# Antibody substitutions against ribosomal protein eL31

The target was large ribosomal subunit protein eL31 from Euryarchaeota.

Target sequence: MVDIGEEQVYTIPLRAVKYVPRWQRSKKAVSEVFRYLERHTKTDRKLIRMNPEISEKIWDRGSEKPPSRIRVKAMKFEDGVVEAELAAE

Starting Fv, numbered sequentially along each chain: VH: EVKLEESGGGLVQPGGSMKLSCATSGFKSDDPYTDWVRQSPEKGLEWVAEITYKFQKYATYYAESVKGRFTISRDDSKRRVYLQMNTLRAEDTGIYYCTGARGIYTGREYWGQGTLVTVSA VL: DVVMTQTPLSLPVSLGNQASISCRSSQSPLFDGGLRRRHWYLQKPGQSPKLLIYKVSNRASGVPDRFSGSGSGTDFTLKISRVEAEDLGVYFCSQVYGFRTTFGSGTKLEIK

The predicted pose of the binder on its target:
């Protein structure tokens, strides 16, 4: 369980994109980041505020070539919101 | 380059309706999240509504002052965000900005030019 | 409901002097990470607001280093070390709580 106020770094594997058509892969990758954070922060996706920089990194090479993994920092706030940002390597 | 451009403002009588549109471009992904913020001399800047990502089922959030009267929506294929305003009141008068963010915890990094909505008898 | 109290509402200043604007939130963060949700905007006459300082103390792109922000607990402050004519306008603080943004009432920075 992620404690309120503790910042956690996750290296999120994005291999699930291989199970969708190529043009859908970056969309699937973004979906996978949300699914991963839901599980690991025990927070409903509606309360996850994902920094658009994360999705921009995923889409950097277009819809077909997301990275194989992405590093994310996440913190849970006292109002139950999880905020996530792109982490350095 | 990120651009936000509002349209649809104008003069409307109390109780009337109006739909604002925000054209979004320059984001690398399909689904930038977007907020409407309005400005009036009496109340200054006031957050109005937010629409989230498709993966969050386009969850929406509203200021209490507009809940039940305003509806935010988006059409990703057209790269547009809309604000449907019903049962308009004089206190809804103001400049309506479409805003976007790239950073976390985030200030509104991108602002359109604003569109004026005047609710007057 | 969060209330953002901004002082002063009007700040006349001589060019070249320092200016200081304060903002107080009615809700204290439980931990330092809560401060990451506090920002400053500048609206020059005839323009849309622009992000000036984000996360209390970080300057937005293109913002000169004469602007600085600080804060803790319920209070945060914007300082301009040497006011220039281009700095005139209305300054707004803001805080995000959940998915809601609350703005301060604004401070008009003007020539004394």
């Amino acid at each position: 369980m992620v404690d309120i106020g503790e910042e956690q770094v996750y290296t999120i594997p994005l291999r699930a994109v291989k199970y969708v058509p190529r043009w859908q892969r970056s969309k699937k990758a973004v979906s996978e980041v949300f699914r991963y954070l839901e599980r690991h922060t025990k927070t409903d996706r509606k309360l996850i505020r994902m920094n658009p920089e994360i999705s921009e990194k995923i889409w950097d090479r277009g819809s077909e070539k997301p990275p194989s993994r992405i590093r994310v920092k996440a913190m849970k706030f006292e109002d139950g919101v999880v905020e996530a940002e792109l982490a350095a390597e | 380059e990120v651009k936000l451009e509002e349209s649809g403002g104008g003069l409307v009588q109390p109780g009337g309706s109006m739909k604002l549109s925000c054209a979004t471009s320059g984001f690398k992904s399909d689904d930038p999240y977007t907020d409407w913020v309005r400005q009036s001399p009496e109340k200054g800047l006031e957050w109005v509504a937010e629409i989230t990502y498709k993966f969050q089922k386009y969850a929406t959030y509203y200021a209490e002052s507009v809940k039940g009267r305003f509806t935010i929506s988006r059409d990703d294929s057209k790269r547009r965000v809309y604000l449907q305003m019903n049962t308009l009141r004089a206190e809804d008068t103001g400049i309506y900005y479409c805003t976007g963010a790239r950073g976390i915890y985030t200030g509104r990094e991108y602002w359109g030019q604003g569109t004026l909505v005047t609710v007057s008898a | 409901d969060v209330v953002m109290t901004q002082t002063p509402l009007s700040l006349p200043v001589s060019l070249g002097n320092q200016a200081s604007i304060s903002c107080r939130s009615s809700q204290s963060p439980l931990f330092d990470g809560g401060l990451r949700r506090r920002h400053w905007y500048l609206q020059k006459p005839g323009q849309s607001p622009k992000l000036l300082i984000y996360k209390v103390s970080n300057r937005a792109s293109g913002v000169p280093d004469r602007f600085s922000g600080s804060g803790s607990g319920t209070d945060f402050t914007l300082k301009i070390s040497r006011v220039e004519a281009e700095d005139l306008g209305v300054y707004f603080c803001s805080q995000v709580y959940g998915f809601r943004t609350t703005f301060g009432s604004g401070t008009k920075l003007e020539i004394k």

All structures and binding effects described here were computed, not measured.

## Light Arg37Lys

Light Arg37Lys was predicted to weaken binding. In CDR-L1, the arginine had rested against target Phe77 and formed salt bridges with Asp79 and Glu83. Lysine kept the charge, so arginine's broad, flat guanidinium group may have mattered, although the mutant could not be placed reliably.

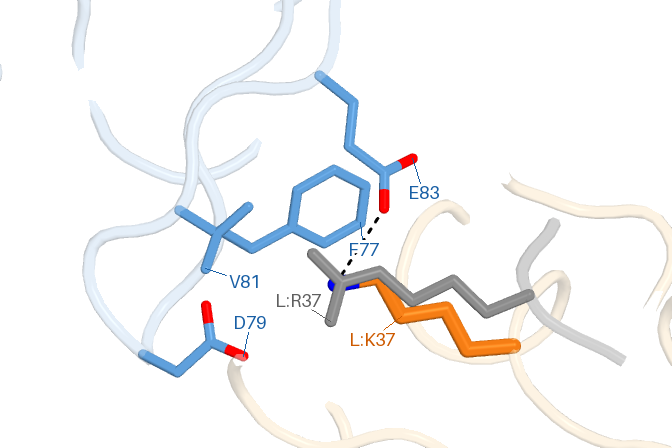
Light Arg37Lys near target Phe77, Asp79 and Glu83, with the old side chain gray, the new one orange and target residues blue. Only one of the repeated predictions is pictured each time, with dashes for its possible hydrogen bonds; the description keeps to bonds found in a majority of the models.

## Heavy Lys28Arg and Phe55Thr, light Phe99Met

Predicted affinity fell sharply with these substitutions. Heavy Lys28 had paired with target Asp60, heavy Phe55 had touched Ser31, Phe34 and Arg45, and light Phe99 had lain against Lys46, Leu47, Arg49 and Val81. The new binding geometry was uncertain, and no single substitution could be blamed.

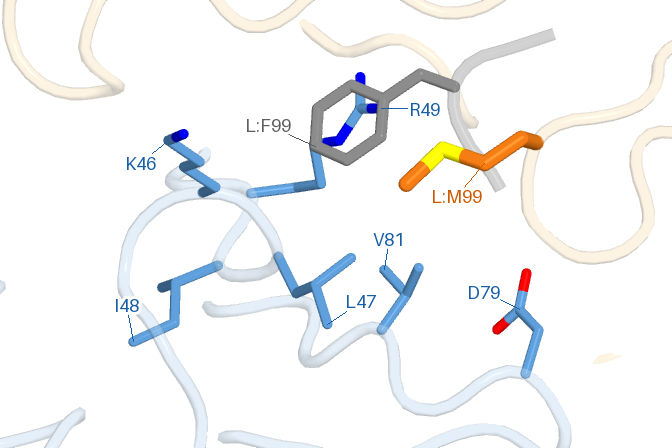
Light Phe99Met beside target Lys46, Leu47, Arg49 and Val81.

## Heavy Phe55Thr and Tyr105Lys, light Arg37His

This mutant ranked worse, and its placement was unclear. Heavy Tyr105 in CDR-H3 had covered target Phe77, Glu83 and Glu85. Lysine might suit those acids, but a mostly neutral histidine at light 37 would probably give up the salt bridges nearby.

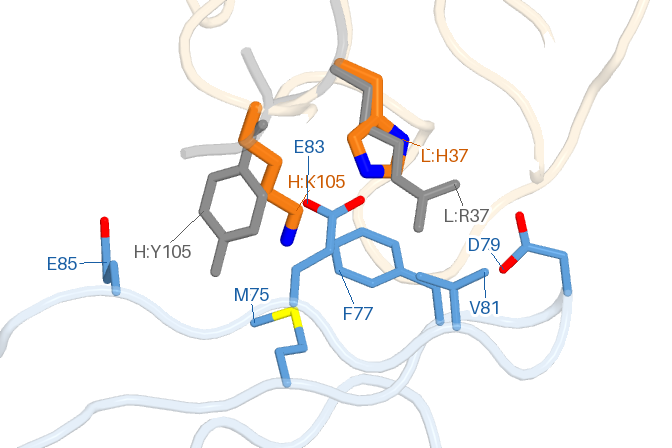
Heavy Tyr105Lys and light Arg37His, overlaid on the earlier pose, near target Phe77, Asp79, Glu83 and Glu85.

## Heavy Lys28Tyr, light Gly33Leu and Arg37Gln

The combination was predicted to bind much more weakly. It enlarged light Gly33, which had only grazed target Met75 and Phe77, and removed positive charges facing Asp60, Asp79 and Glu83. Lost charge pairing was a plausible cause, though no dependable structure emerged.

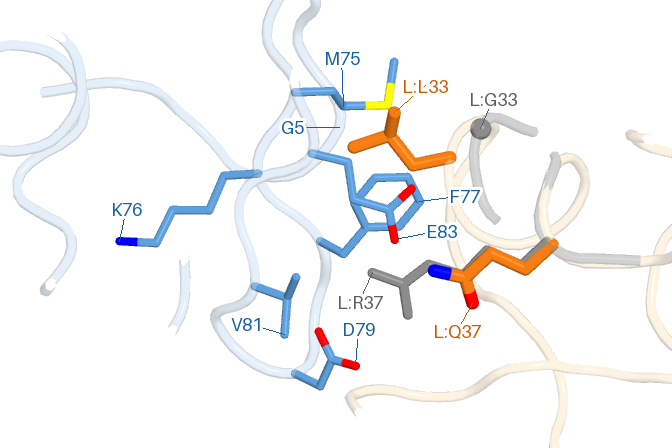
Light Arg37Gln and Gly33Leu, overlaid on the earlier pose, near target Met75, Phe77, Asp79 and Glu83.

## Heavy Asp30Gly, Gly103Asn and Ile104Thr

Predicted affinity fell. Heavy Asp30 had paired with target Lys27, heavy Gly103 had skimmed Asn51 and Pro52, and heavy Ile104 had contacted Asn51, Glu83 and Ala84. The mutant gave up a charge and some hydrophobic surface, but its own contacts remained unresolved.

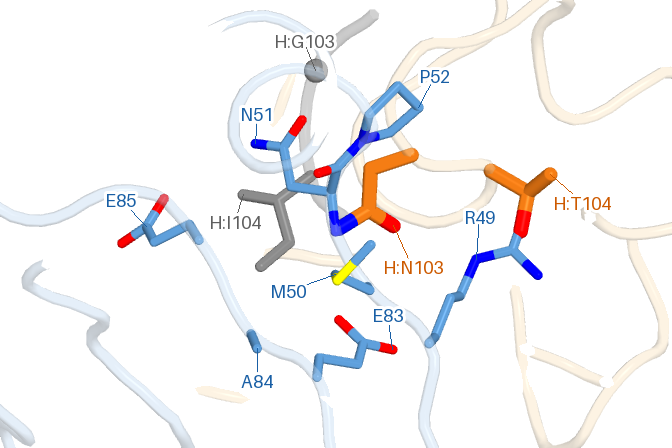
Heavy Ile104Thr and Gly103Asn, overlaid on the earlier pose, near target Asn51, Pro52, Glu83 and Ala84.

## Heavy Gly103Ser

Heavy Gly103Ser ranked worse. Serine added a hydrogen bond to target Asn51, but in CDR-H1, heavy Lys28, Ser29 and Asp30 lost their contacts with Asp60, Trp59 and Lys27, respectively. Even a small side chain here may have disturbed how the neighboring loop sat.

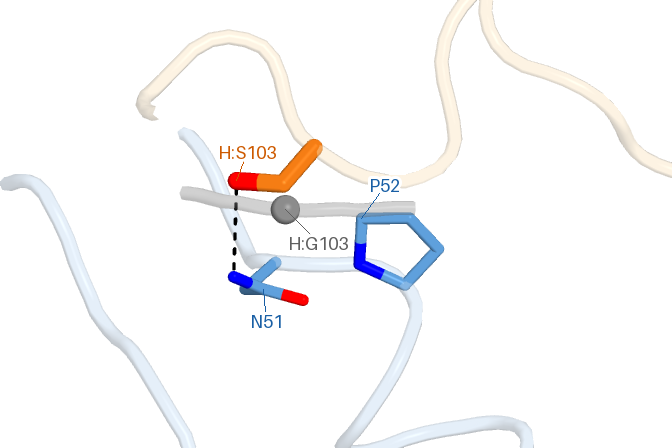
Heavy Gly103Ser next to target Asn51 and Pro52.

## Light Pro29Trp

Light Pro29Trp left predicted affinity about unchanged. Proline had only brushed target Glu78, whereas tryptophan lay against both Phe77 and Glu78. Light Phe31 lost its contact with Met75, perhaps offsetting the gain, and the starting Fv remained the working design.

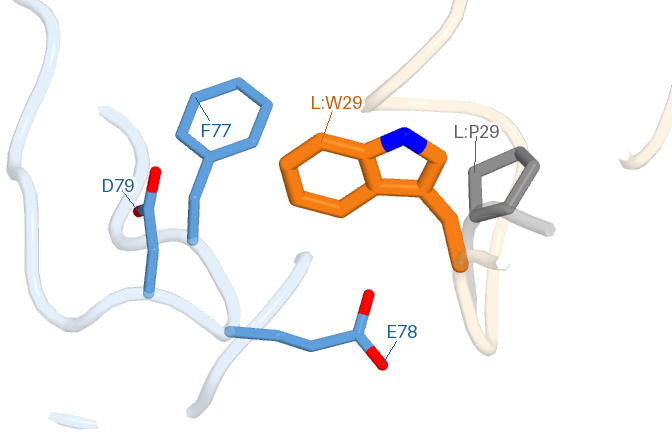
Light Pro29Trp near target Phe77 and Glu78.

## Heavy Phe55Val

Heavy Phe55Val was predicted to strengthen binding greatly and became the working design. In CDR-H2, valine kept the packing against target Ser31 and Phe34 and the backbone hydrogen bond to Arg45, shedding only the packing against Arg45. A compact hydrophobic group may have fitted this helix face more comfortably, although the contacts alone did not explain so large a gain.

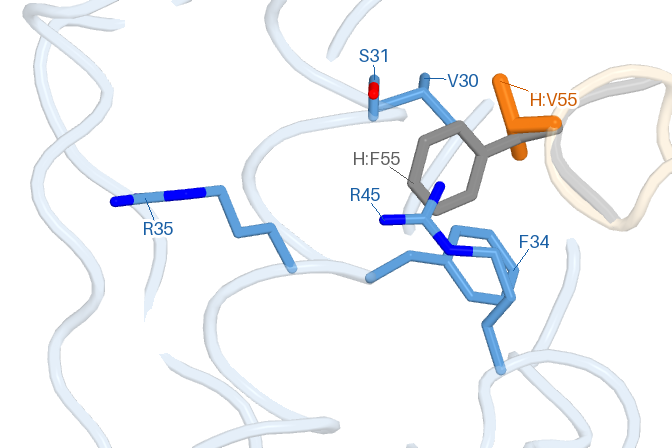
Heavy Phe55Val among target Ser31, Phe34 and Arg45.

## Light Leu30Arg, Phe31Trp and Arg36Asn

This mutant ranked far worse, and the antibody shifted on the target. Light Arg30 paired with target Asp79 and Glu83, while light Trp31 left Ile4 and Gly5 for a patch including Lys73, Ala74 and Met75. Light Asn36 lacked arginine's salt bridges to Glu7, Glu83 and Glu85, and heavy Lys28 let go of Glu56. The new contacts apparently could not repay these losses.

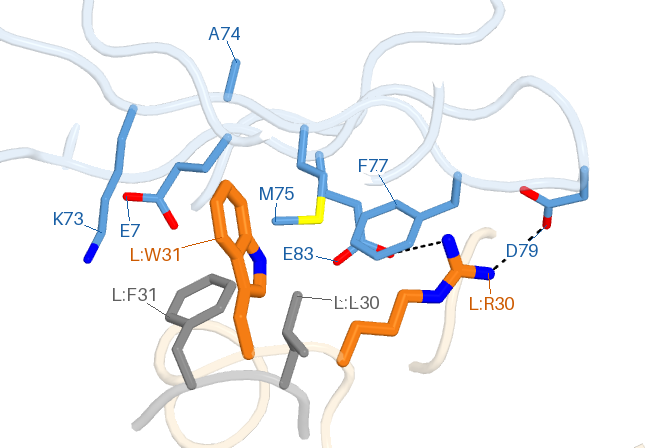
Light Phe31Trp and Leu30Arg near target Met75, Phe77, Asp79 and Glu83, with the old binder overlaid on the new pose.

## Heavy Asp30Asn and Val55Pro, light Phe31Tyr

Predicted affinity dropped steeply. Heavy Asn30 lost the salt bridge to target Lys27, and heavy Pro55 traded Ser31 for Val30. Light Tyr31 held Ile4 and Gly5 but left Met75 and Phe77, a nonpolar patch that may disfavor a hydroxyl. Heavy Lys28 also separated from Glu56 and Asp60.

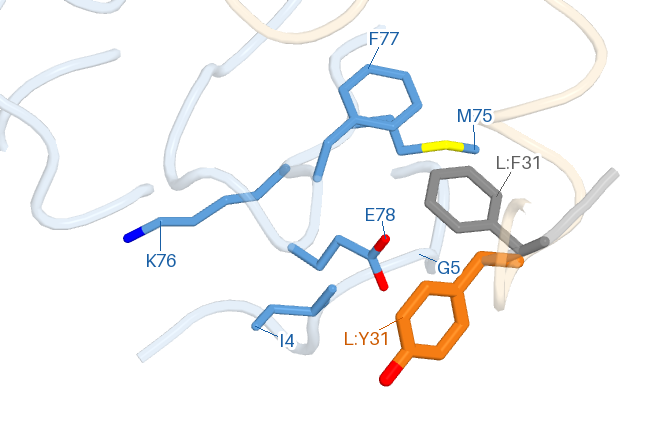
Light Phe31Tyr near target Ile4, Gly5, Met75 and Phe77.

## Heavy Tyr105Ile

Heavy Tyr105Ile ranked about level with the working design and was not kept. Isoleucine preserved the packing against target Asn51, Glu83 and Glu85 and reached Arg49, but could not replace tyrosine's hydrogen bond to Glu83. The ring and hydroxyl therefore seemed dispensable.

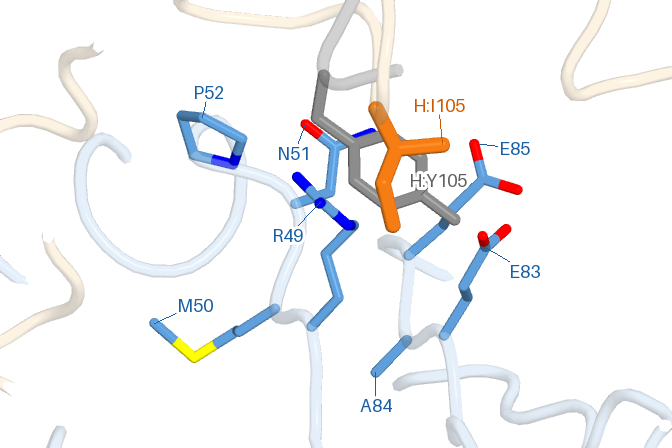
Heavy Tyr105Ile among target Arg49, Asn51, Glu83 and Glu85.

## Heavy Val55Ile and Gly103Pro, light Gly33Pro

Together these were predicted to weaken binding severely. Heavy Ile55 still touched target Ser31 and Phe34 but lost the backbone hydrogen bond to Arg45. Heavy Pro103 met Asn51 and light Pro33 met Met75 and Phe77, yet the backbone bonds from heavy Arg102 to Glu53 and heavy Lys28 to Glu56 vanished. Replacing flexible glycines with prolines may have strained the loops.

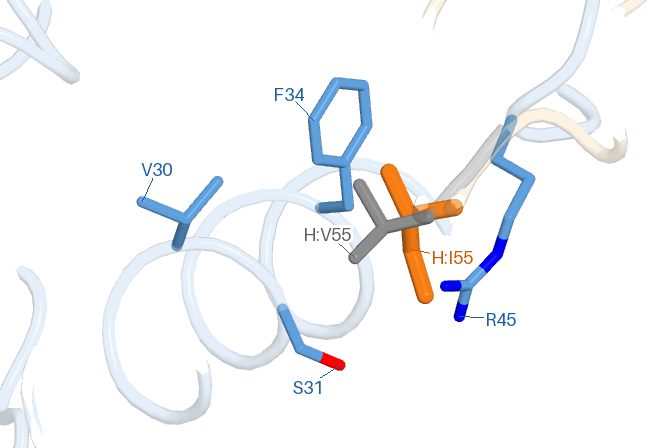
Heavy Val55Ile near target Ser31, Phe34 and Arg45.

## Heavy Lys57Asn and Tyr105Glu, light Pro29Leu

The mutant was predicted to bind far more weakly. Heavy Glu105 hydrogen-bonded to target Asn51 but sat near Glu83 and Glu85, where repulsion was likely. Heavy Asn57 dropped lysine's contact with Lys46, and light Leu29, like proline, scarcely reached Glu78. Heavy Lys28 also lost its salt bridge to Asp60, so the damage may have had several sources.

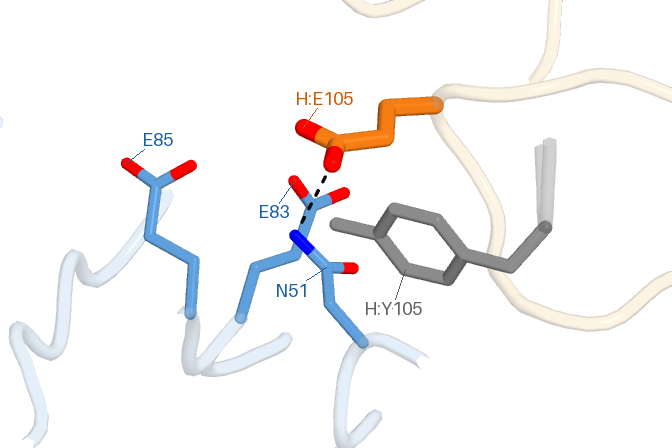
Heavy Tyr105Glu near target Asn51, Glu83 and Glu85, with the old binder overlaid on the new pose.

## Heavy Tyr33Ser

With heavy Tyr33Ser, predicted affinity fell. This CDR-H1 tyrosine had hydrogen-bonded to the backbone of target Ile48 and Met50, while serine only grazed Pro52. The short side chain probably left a gap beside that strand.

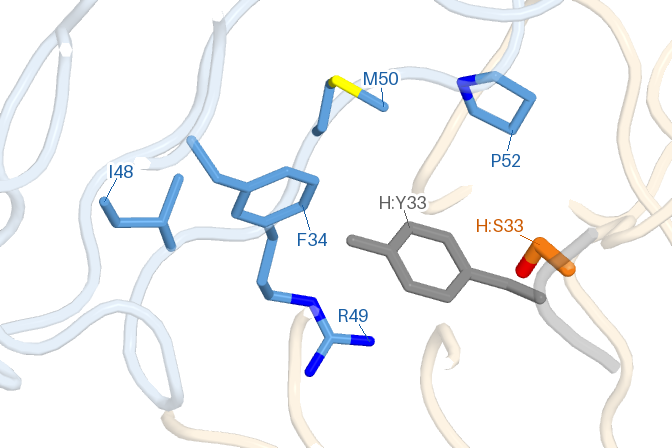
Heavy Tyr33Ser near target Ile48, Met50 and Pro52.

## Light Gly33Val

Light Gly33Val made little difference to predicted binding. Valine settled against target Gly5 and Phe77, but light Phe31 lost Met75 and Phe77. One hydrophobic contact seemed simply to displace another.

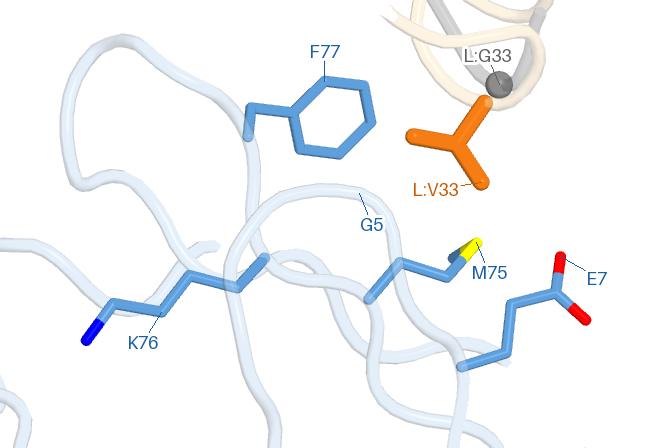
Light Gly33Val near target Gly5, Met75 and Phe77.

## Heavy Ser29Gly, Tyr33Phe and Tyr105Ile

This mutant was predicted to bind more tightly and became the working design. Heavy Gly29 loosened the contact with target Trp59. Heavy Phe33 exchanged tyrosine's hydrogen bonds for packing against Arg49 and Pro52, heavy Pro32 also reached Pro52, and heavy Ile105 lay against Arg49, Asn51 and Glu83.

Because heavy Tyr105Ile alone had been neutral, the gain probably involved one or both CDR-H1 substitutions. Given the earlier serine result, the ring at heavy 33 appeared more valuable than its hydroxyl.

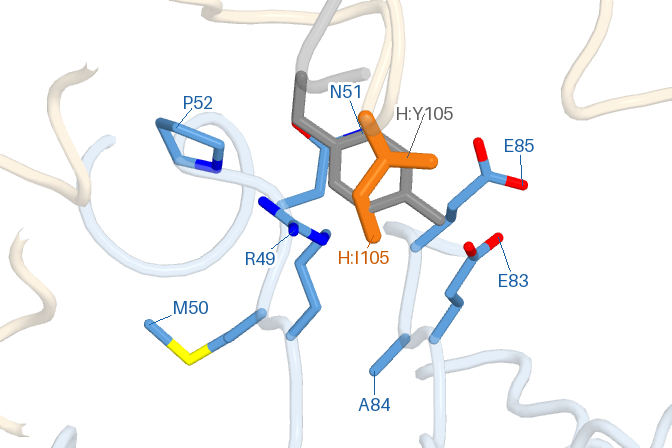
Heavy Tyr105Ile beside target Arg49, Asn51 and Glu83.

## Light Gly33Ser, Gly34Pro and Arg36Lys

These substitutions ranked worse. Where the glycines had made only glancing contact, light Ser33 touched target Phe77 and hydrogen-bonded to Glu78, and light Pro34 leaned on Glu78. Light Lys36 stayed against Met75 and Phe77 but lost arginine's salt bridges to Glu7 and Glu83, which may have outweighed those additions.

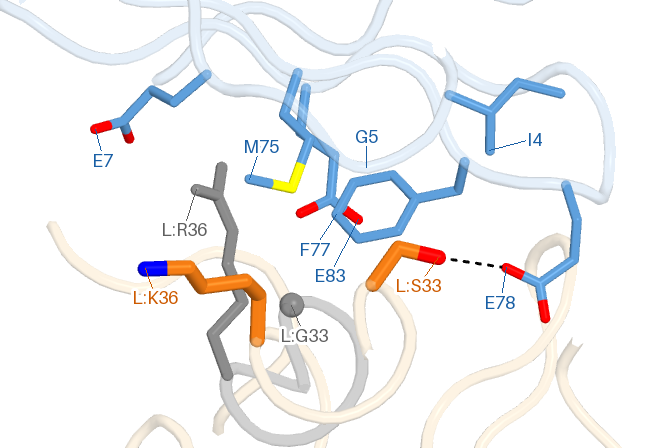
Light Arg36Lys and Gly33Ser near target Glu7, Phe77, Glu78 and Glu83.

## Heavy Val55Pro

On its own, heavy Val55Pro was predicted to weaken binding. Proline kept target Phe34 and the backbone bond to Arg45 but moved from Ser31 to Val30, and heavy Tyr53 lost Met50. Its rigid ring may have reshaped CDR-H2, so small size was apparently not enough.

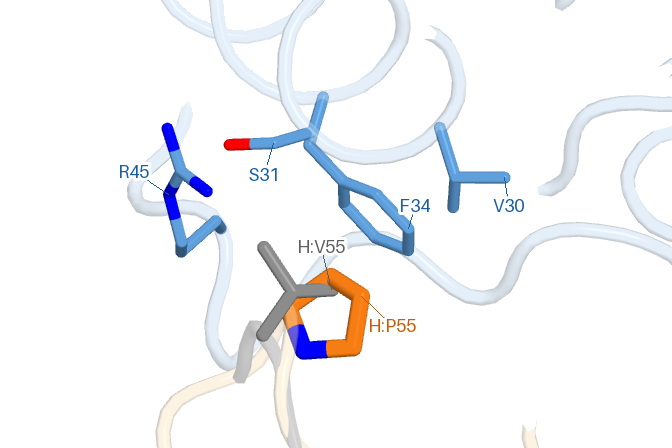
Heavy Val55Pro near target Val30, Ser31, Phe34 and Arg45.

## The final design and what eL31 wants

The best design carried heavy Ser29Gly, Tyr33Phe, Phe55Val and Tyr105Ile with an unchanged light chain. It ranked far better than the start, and its interface was modelled with confidence.

Final sequences: VH: EVKLEESGGGLVQPGGSMKLSCATSGFKGDDPFTDWVRQSPEKGLEWVAEITYKVQKYATYYAESVKGRFTISRDDSKRRVYLQMNTLRAEDTGIYYCTGARGIITGREYWGQGTLVTVSA VL: DVVMTQTPLSLPVSLGNQASISCRSSQSPLFDGGLRRRHWYLQKPGQSPKLLIYKVSNRASGVPDRFSGSGSGTDFTLKISRVEAEDLGVYFCSQVYGFRTTFGSGTKLEIK

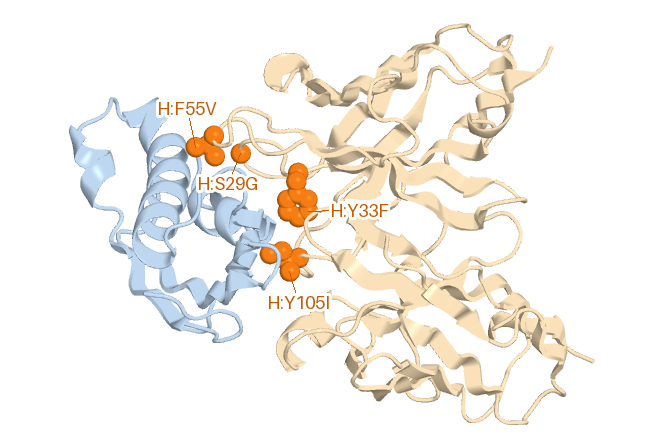
The whole final complex, with the target pale blue, the binder pale orange and side chains that differ from the start as orange spheres.

On the heavy chain, the predictions favored valine at 55 against target Ser31 and Phe34, a ring at 33 beside Arg49 and Pro52, glycine at 103, and either isoleucine or tyrosine at 105. Heavy Lys28 and Arg102 paired with the target's acidic helix at Asp60 and Glu56. Heavy Glu50, paired with target Arg49, and heavy Gln56 and Tyr61, bonded to the target backbone, were never varied.

On the light chain, they favored arginines at 36 and 37 facing target Glu7, Asp79 and Glu83, with lysine a poor substitute at 37. Light Phe31 and Phe99 supplied nonpolar contact, though neither was tested alone.

The predictions argued against proline at heavy 55, serine at heavy 33 or 103 and, less certainly, an acid at heavy 105. Extra bulk at light 29 or 33 brought no benefit, and new contacts tended to help little when existing ones were lost.